Designing a nanobody against a Roseibium TPR domain protein

A surface that mixes greasy side chains with lysine and arginine poses an awkward chemical problem: a binder must bury the nonpolar groups without stranding the charged ones away from water. The site studied here, on a putative TPR domain-containing protein from Roseibium, was such a surface, built mostly from helices with a short stretch of loop.

Target sequence: MAEKLAEENEVFVSEGAVASTPLTEEDCRALKSLAAYQLRYGETDEAIALLLVNRRLWPEDMDTLRLLAQALLKTGHTDAAETILDELDDLDPRAAKSDKPLLLRSVVLLRRMKMTEARKAFLQYLNRRRSKGGMHAR

Starting nanobody: EVQLVESGGGLVQPGGSLRLSCAASDYFFLIPEMGWYRQAPGKGREFVAAINFFGGTDYADSVKGRFTISRDNSKNTVYLQMNSLRAEDTAVYYCAAREFDIDSSTYWGQGTQVTVSS

The two are predicted to dock like this:
Amino acid sequence: MAEKLAEENEVFVSEGAVASTPLTEEDCRALKSLAAYQLRYGETDEAIALLLVNRRLWPEDMDTLRLLAQALLKTGHTDAAETILDELDDLDPRAAKSDKPLLLRSVVLLRRMKMTEARKAFLQYLNRRRSKGGMHAR
Amino acid sequence: EVQLVESGGGLVQPGGSLRLSCAASDYFFLIPEMGWYRQAPGKGREFVAAINFFGGTDYADSVKGRFTISRDNSKNTVYLQMNSLRAEDTAVYYCAAREFDIDSSTYWGQGTQVTVSS
């Protein structure tokens, strides 16, 4: 699936007016799912490659940007991850303050030794996270 | 995926103390929340205590003042100091952790038996 999407994306991204098979929202979801699988169980560099393709083709897809920031942080690319998180803020400031982007921002801030800001973002993360599955941490 | 290794359970007399430990490994960045639950025979699993990465704690009313949760972020290890133990504290104690992941899953240890008996 990812290989087929990458081929169609390259055709779609080229300057040629080829409209026979533009990639769809279903293709975007499939690529994100494969990247998420690679991020959790496989190779993070492969996840990044898939997400960079997805970012080029769907530059405003919030899940793609979040997953990319996560993968970049996992591989130690804090500057690049911060850039992606800033793009999230610009595209949709309210979505950027949901639980997962807030935790990722907290990690960036921790790595930059900005402890007060990191704690603030982390507490916002906890407030947004659904915790009814077991824990009552505040 | 996150692995949780518990230790410190055992048999103790009423009024005694035990210290439970739980070490986490194979996590992404940090573990936002860690804690303890317990399950007595014939009962459902109940919350005991939790601690977040920055040290905020929460306790079940039944253990406040007797149990203290703490955490060492350099080792990703959570501790439960249990003082003034009572028969009703007898249960299997489970370590729990919430990690940042796509599923926002809660991970559980295998459990450690705590028995408070004369």

All structures and binding outcomes below came from computational prediction, not experiment. Residues are numbered sequentially along each chain, without an antibody numbering scheme. Every mutation was in the binder, and each variant was compared with the baseline, the best design up to that point.

Variant 1. Engineered together into the starting design, F29S, F53G and D101A greatly loosened predicted binding. In the baseline, binder Phe29 (CDR1) lay against target Gln70, Leu73, Lys74, Leu104 and Val107, binder Phe53 (CDR2) against target Leu110 and Phe122, and binder Asp101 (CDR3) formed a salt bridge with target Arg40. The variant could not be docked reliably. Losing aromatic bulk and a charge pair was the likely cause, though their shares could not be separated.

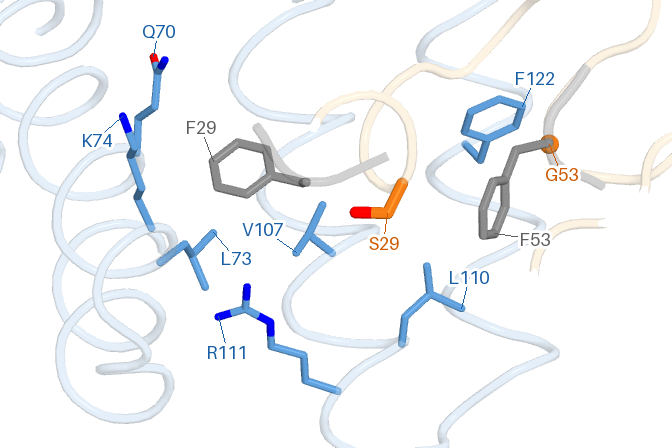
F29S and F53G laid onto the baseline pose near target Leu73, Val107, Leu110 and Phe122, with old side chains gray, new ones orange and target residues blue. Dashes in these pictures mark polar contacts in a single prediction; the text goes by what most predictions agree on, which may be fewer bonds.

Variant 2. With F53L alone, predicted binding went down. Leucine still touched target Leu110 and Phe122, but binder Phe29 lost target Gln70, Leu104 and Val107. New contacts, including a salt bridge from binder Glu99 to target Lys74, did not compensate. The flat ring may have seated the binder better than a branched chain could.

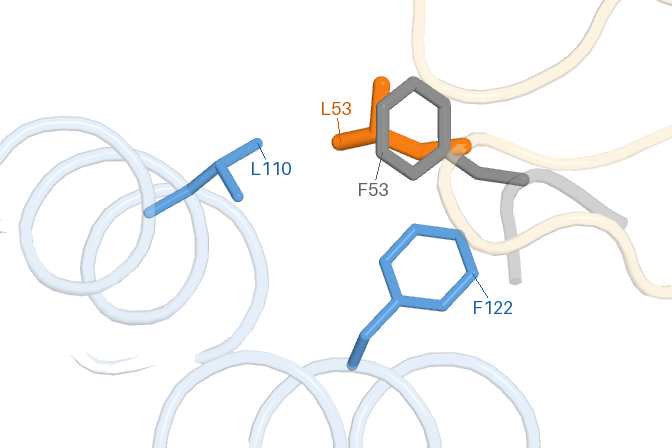
F53L beside target Leu110 and Phe122.

Variant 3. Against the target, F54R, R98Q and F100Y made for a far worse predicted binder. Binder Phe54 (CDR2) had covered target Ala118, Arg119 and Phe122. In CDR3, Arg98 had sat near target Arg129, and Phe100 against target Gln70, Lys100, Leu103 and Leu104. No dependable pose emerged. Placing arginine beside target Arg119 was a plausible liability, but it was not tested separately.

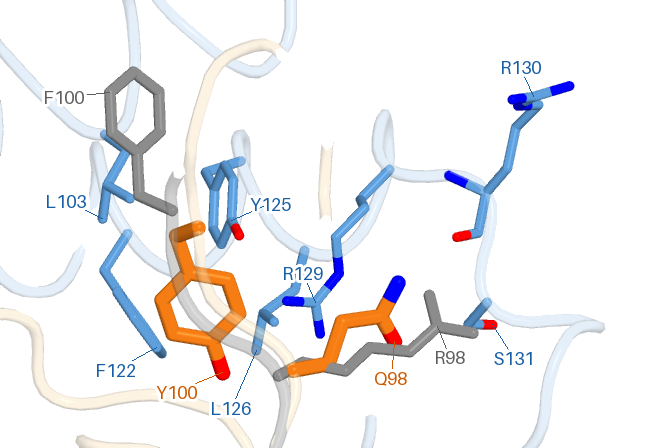
F100Y and R98Q laid onto the baseline pose near target Leu103, Tyr125 and Arg129.

Variant 4. For N52L with A97I, the computed binding call was much weaker than the baseline. Binder Asn52 (CDR2) had rested on target Phe122 and Leu126, while binder Ala97 (CDR3) only grazed target Met135. The variant found no convincing placement. Either bulkier side chain might have crowded the interface or disturbed its own loop.

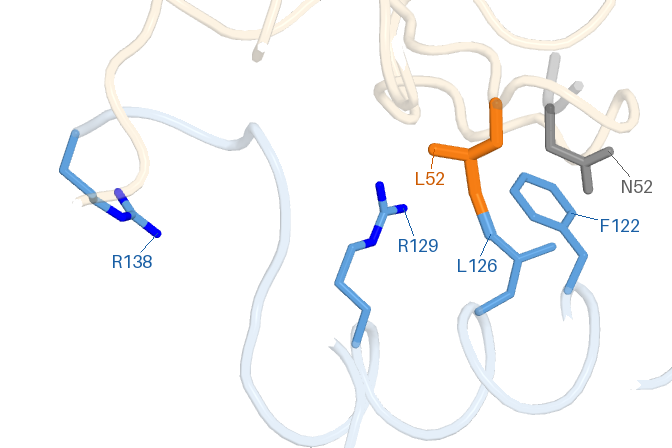
N52L near target Phe122, Leu126 and Arg129.

Variant 5. F100M and D103S, when placed in the baseline, left predicted binding about where it was. In CDR3, methionine kept the ring's contacts with target Lys100, Leu103 and Leu104, though not Gln70. Binder Asp103 had only brushed target Lys100, and serine made no lasting contact. Position 100 apparently did not require an aromatic ring. Neither mutation was kept.

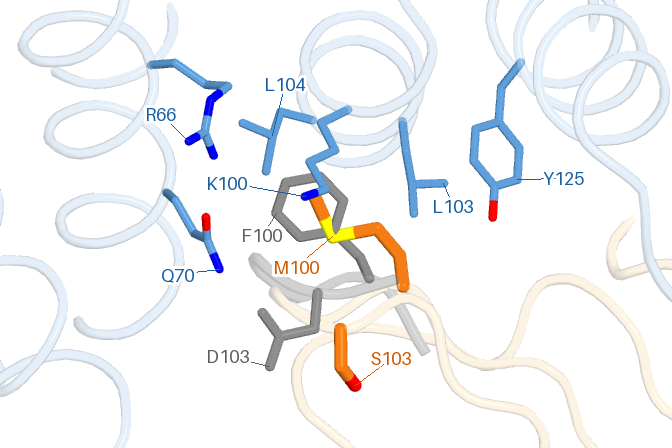
F100M and D103S near target Gln70, Lys100, Leu103 and Leu104.

Variant 6. The Y107W form was predicted to grip the target less tightly. At this CDR3 position, both rings merely skimmed target Arg40. Elsewhere, binder Phe29 lost target Leu73 and Leu104, and binder Glu33 lost target Met135. The larger indole may have nudged the neighbouring loops without gaining anything itself.

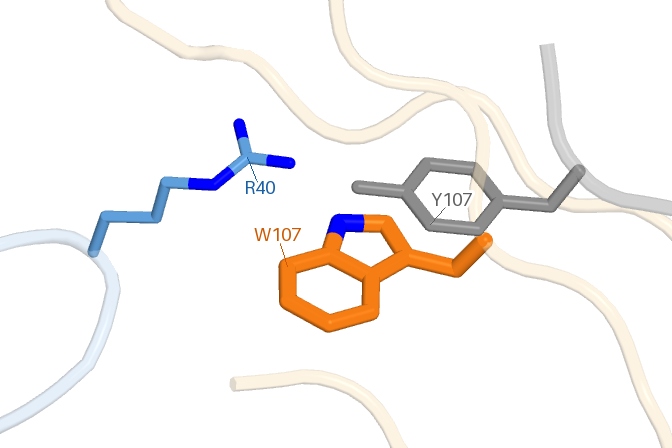
Y107W beside target Arg40.

Variant 7. Introduced into the baseline, G56L and S105T sharply loosened predicted binding. Neither binder Gly56 (CDR2) nor Ser105 (CDR3) had touched the target consistently, yet the variant had no reliable pose. The contacts did not explain this. Glycine permits backbone angles that leucine disfavors, so altered loop shape was one possibility.

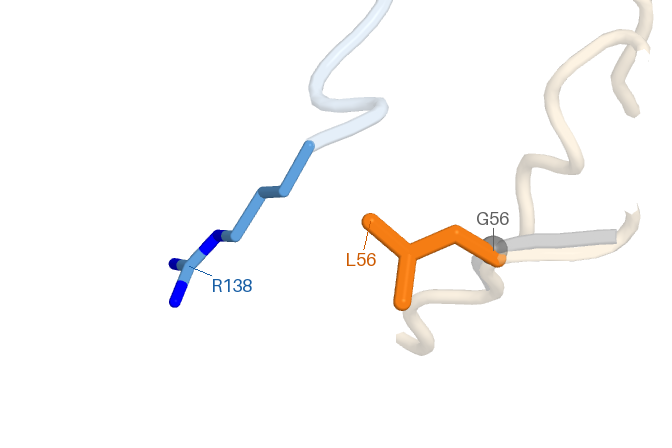
G56L laid onto the baseline pose near target Arg138.

Variant 8. With D58K, predicted binding fell steeply. Binder Asp58 (CDR2) had leaned on target His136, and with lysine there the complex could not be modelled with confidence. The charge reversal may have introduced repulsion from the target's tail, which ends in Arg138.

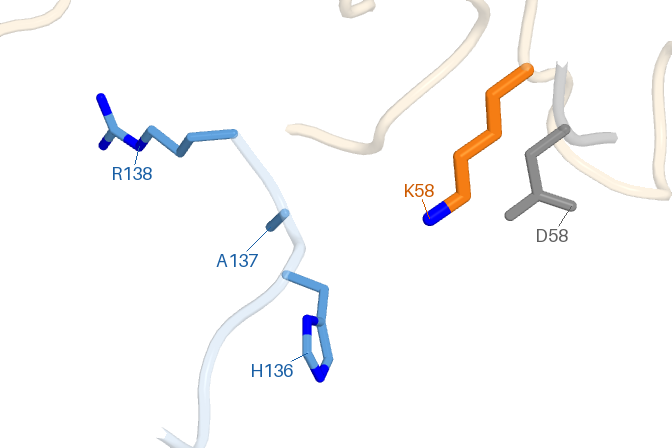
D58K near target His136, Ala137 and Arg138.

Variant 9. G35R with F100Y made for a worse binder in the prediction. Binder Gly35 (CDR1) had grazed target Met135, whereas arginine grazed Ala137 and Arg138. Tyrosine at 100 kept target Leu103 and reached Phe122, but left Gln70, Lys100 and Leu104. The pose shifted, and binder Phe28 and Phe29 both lost contacts. The bulky arginine or the added hydroxyl could have displaced the binder.

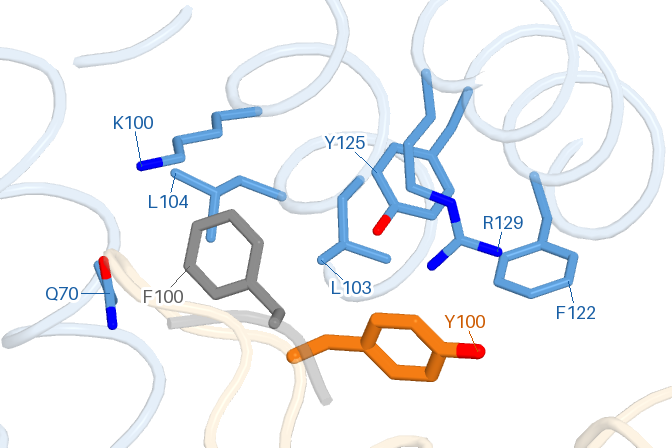
F100Y near target Gln70, Leu103, Leu104 and Phe122.

Variant 10. For N52T, the predicted binding call was an improvement over the baseline. Threonine touched target Phe122 and Leu126 just as asparagine had, and binder Glu33 lost Leu126, so the contacts gave no clear reason. A compact side chain with a methyl group may have suited this nonpolar patch, whereas the larger leucine had been part of a much weaker pair. N52T entered the baseline.

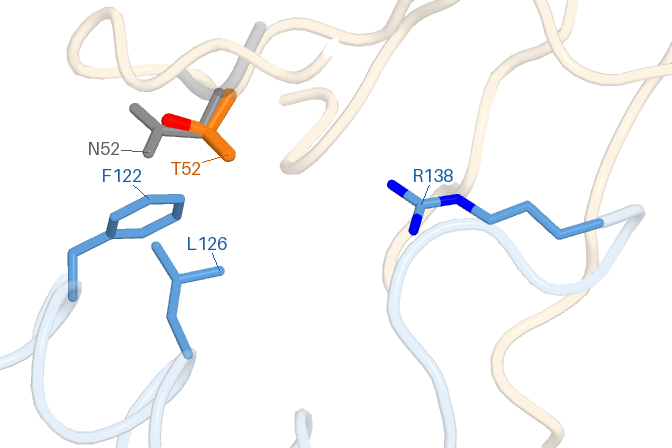
N52T beside target Phe122 and Leu126.

Variant 11. R98E and I102K, placed in the new baseline, shifted predicted binding favorably. Binder Arg98 had hydrogen-bonded to the backbone of target Gly134 but faced the like charge of Arg129. Glutamate instead formed a salt bridge with Arg129, hydrogen-bonded to Tyr125 and touched Met135. Binder Ile102 (CDR3) had contacted target Ala36 and Leu67, while lysine moved beside the similarly charged Arg40, which gained a salt bridge from binder Glu99. Turning repulsion into attraction at 98 was the likelier benefit, although it was not isolated. Both mutations were carried forward.

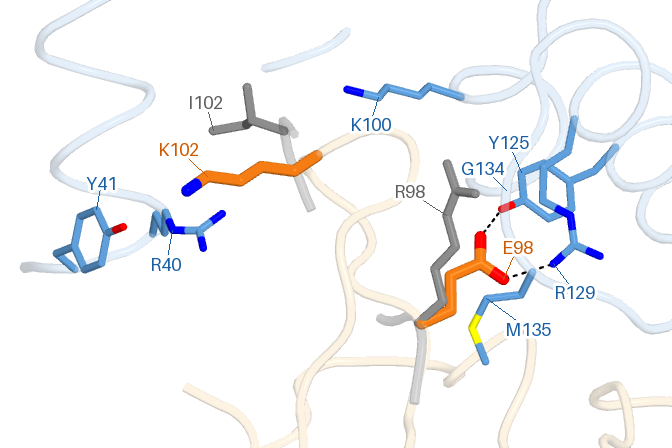
R98E and I102K near target Arg40, Tyr125, Arg129 and Met135.

Variant 12. The F53L form of this baseline was predicted to hold the target less tightly. Leucine kept target Phe122 but no longer reached Leu110, and binder Phe28 came off target Lys74. The same result in two backgrounds suggested that the ring fitted this patch better.

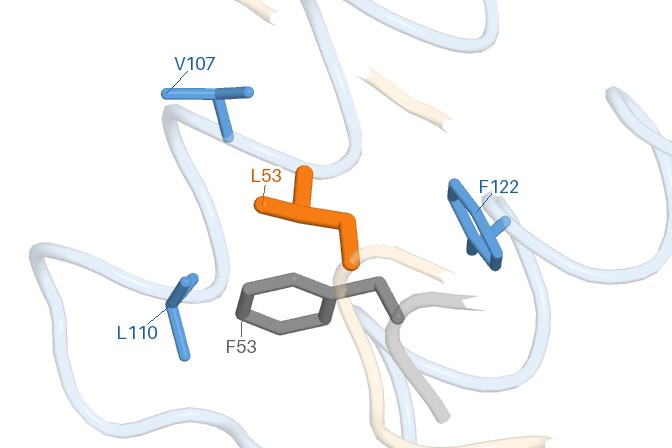
F53L near target Val107, Leu110 and Phe122.

Variant 13. Engineered into CDR3, E99D, F100I and T106Y tightened predicted binding. Aspartate at 99 preserved the salt bridge to target Arg40. Isoleucine at 100 kept target Leu103 but gave up Gln70 and Leu104, and tyrosine at 106 lay against target Met135, which threonine had scarcely reached. Binder Asp101 and Asp103 gained salt bridges to target Arg40 and Lys100, respectively, and binder Phe29 recovered Leu104 while losing Lys74. Better charge pairing and coverage of the methionine probably outweighed the losses, but no single mutation could be credited. All three joined the baseline.

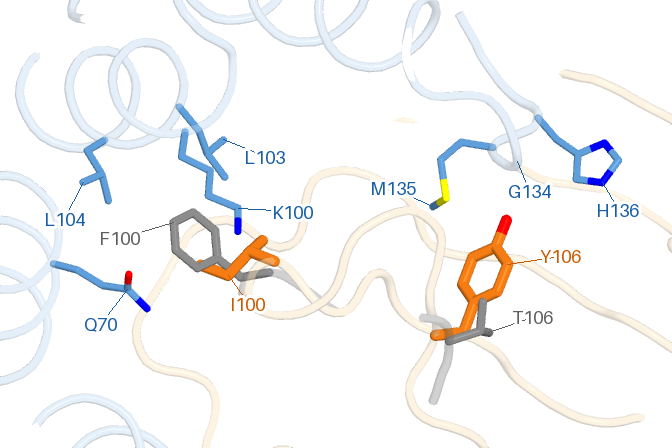
F100I and T106Y near target Gln70, Leu103, Leu104 and Met135.

Variant 14. With P32A, predicted binding went down. Binder Pro32 (CDR1) had nestled among target Leu103, Phe122 and Tyr125, and alanine reached only Phe122. Proline's ring probably supplied both nonpolar surface and a stiffer loop.

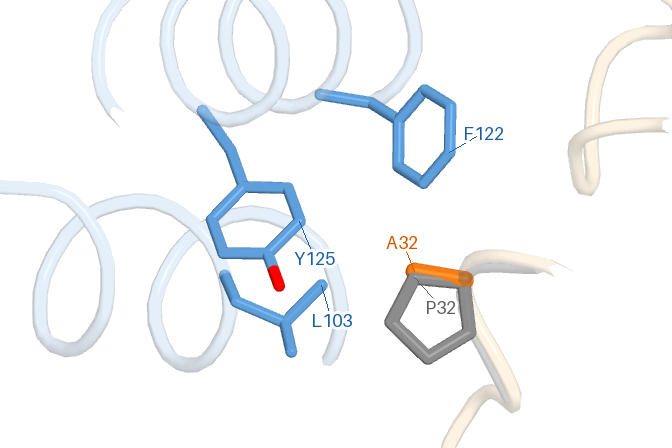
P32A beside target Leu103, Phe122 and Tyr125.

Variant 15. Against the target, D58Q made for an essentially unchanged predicted binder. Glutamine rested on target His136 as aspartate had. Read alongside D58K, this suggested that the position did not need a negative charge but tolerated lysine poorly. Asp58 stayed.

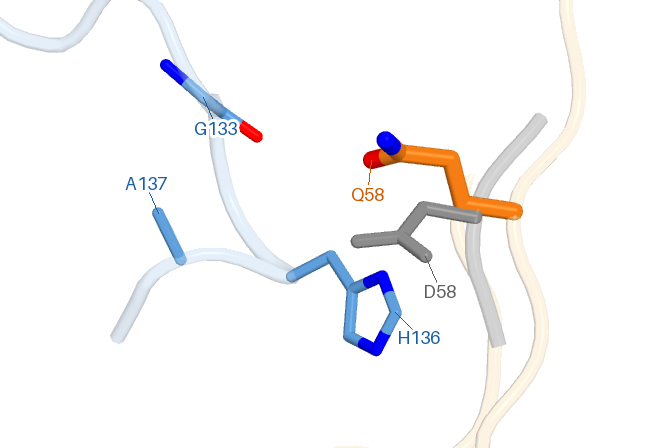
D58Q near target His136 and Ala137.

Variant 16. For K102L, the computed binding call was about level with the baseline. Leucine removed the like-charge approach to target Arg40 and lay against that side chain instead. The lysine's repulsion was perhaps already offset by nearby binder Asp99 and Asp101. Lys102 stayed.

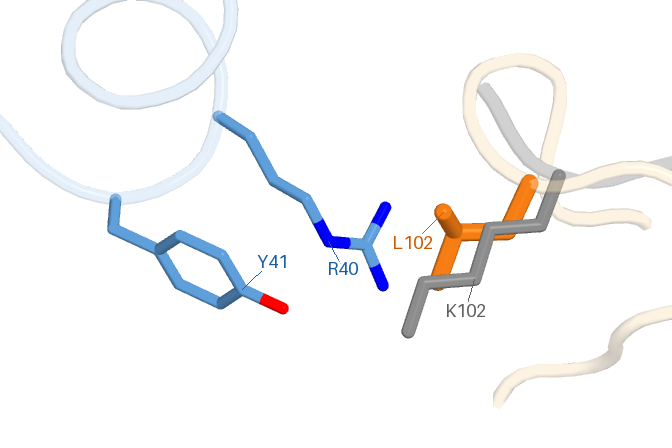
K102L beside target Arg40 and Tyr41.

The best design overall was variant 13, carrying N52T, R98E, E99D, F100I, I102K and T106Y. It was predicted to bind far better than the starting nanobody, with a confidently modelled interface.

Final sequence: EVQLVESGGGLVQPGGSLRLSCAASDYFFLIPEMGWYRQAPGKGREFVAAITFFGGTDYADSVKGRFTISRDNSKNTVYLQMNSLRAEDTAVYYCAAEDIDKDSSYYWGQGTQVTVSS

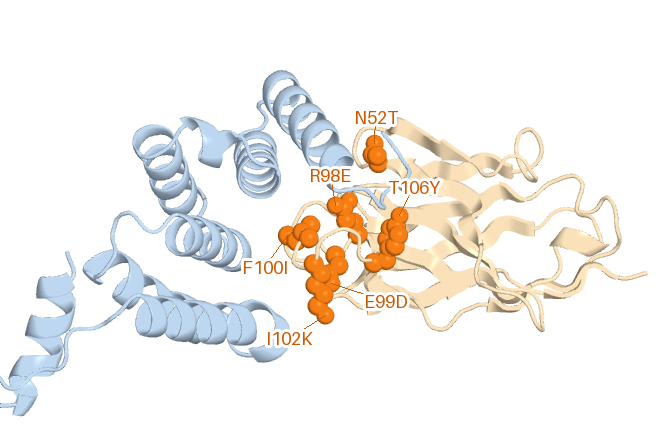
The final complex, with the target pale blue, the binder pale orange and side chains that differ from the start as orange spheres.

The predictions favored a binder that covered the target's nonpolar helical face. Binder Phe29 lay on target Leu73, Leu104 and Val107, Phe53 and Phe54 on Leu110 and Phe122, and Pro32 on Leu103, Phe122 and Tyr125. Single mutations supported the rings at 32 and 53, while those at 29 and 54 were replaced only in combinations. Compact threonine suited position 52, and position 100 accepted phenylalanine, methionine or isoleucine against target Leu103.

Around that core, the predictions favored acidic binder residues facing the target's positive charges: Glu33 and Glu98 at Arg129, Asp99 and Asp101 at Arg40, and Asp103 at Lys100. The best design also covered target Met135 with binder Tyr106, and position 102 accepted lysine or leucine. The changes to avoid, by prediction, were smaller side chains at binder positions 32 and 53, lysine at 58 and tryptophan at 107. With less certainty, because they were tested only in combinations, the same went for arginine at 35 or 54, tyrosine at 100 and added bulk at 52, 56 or 97.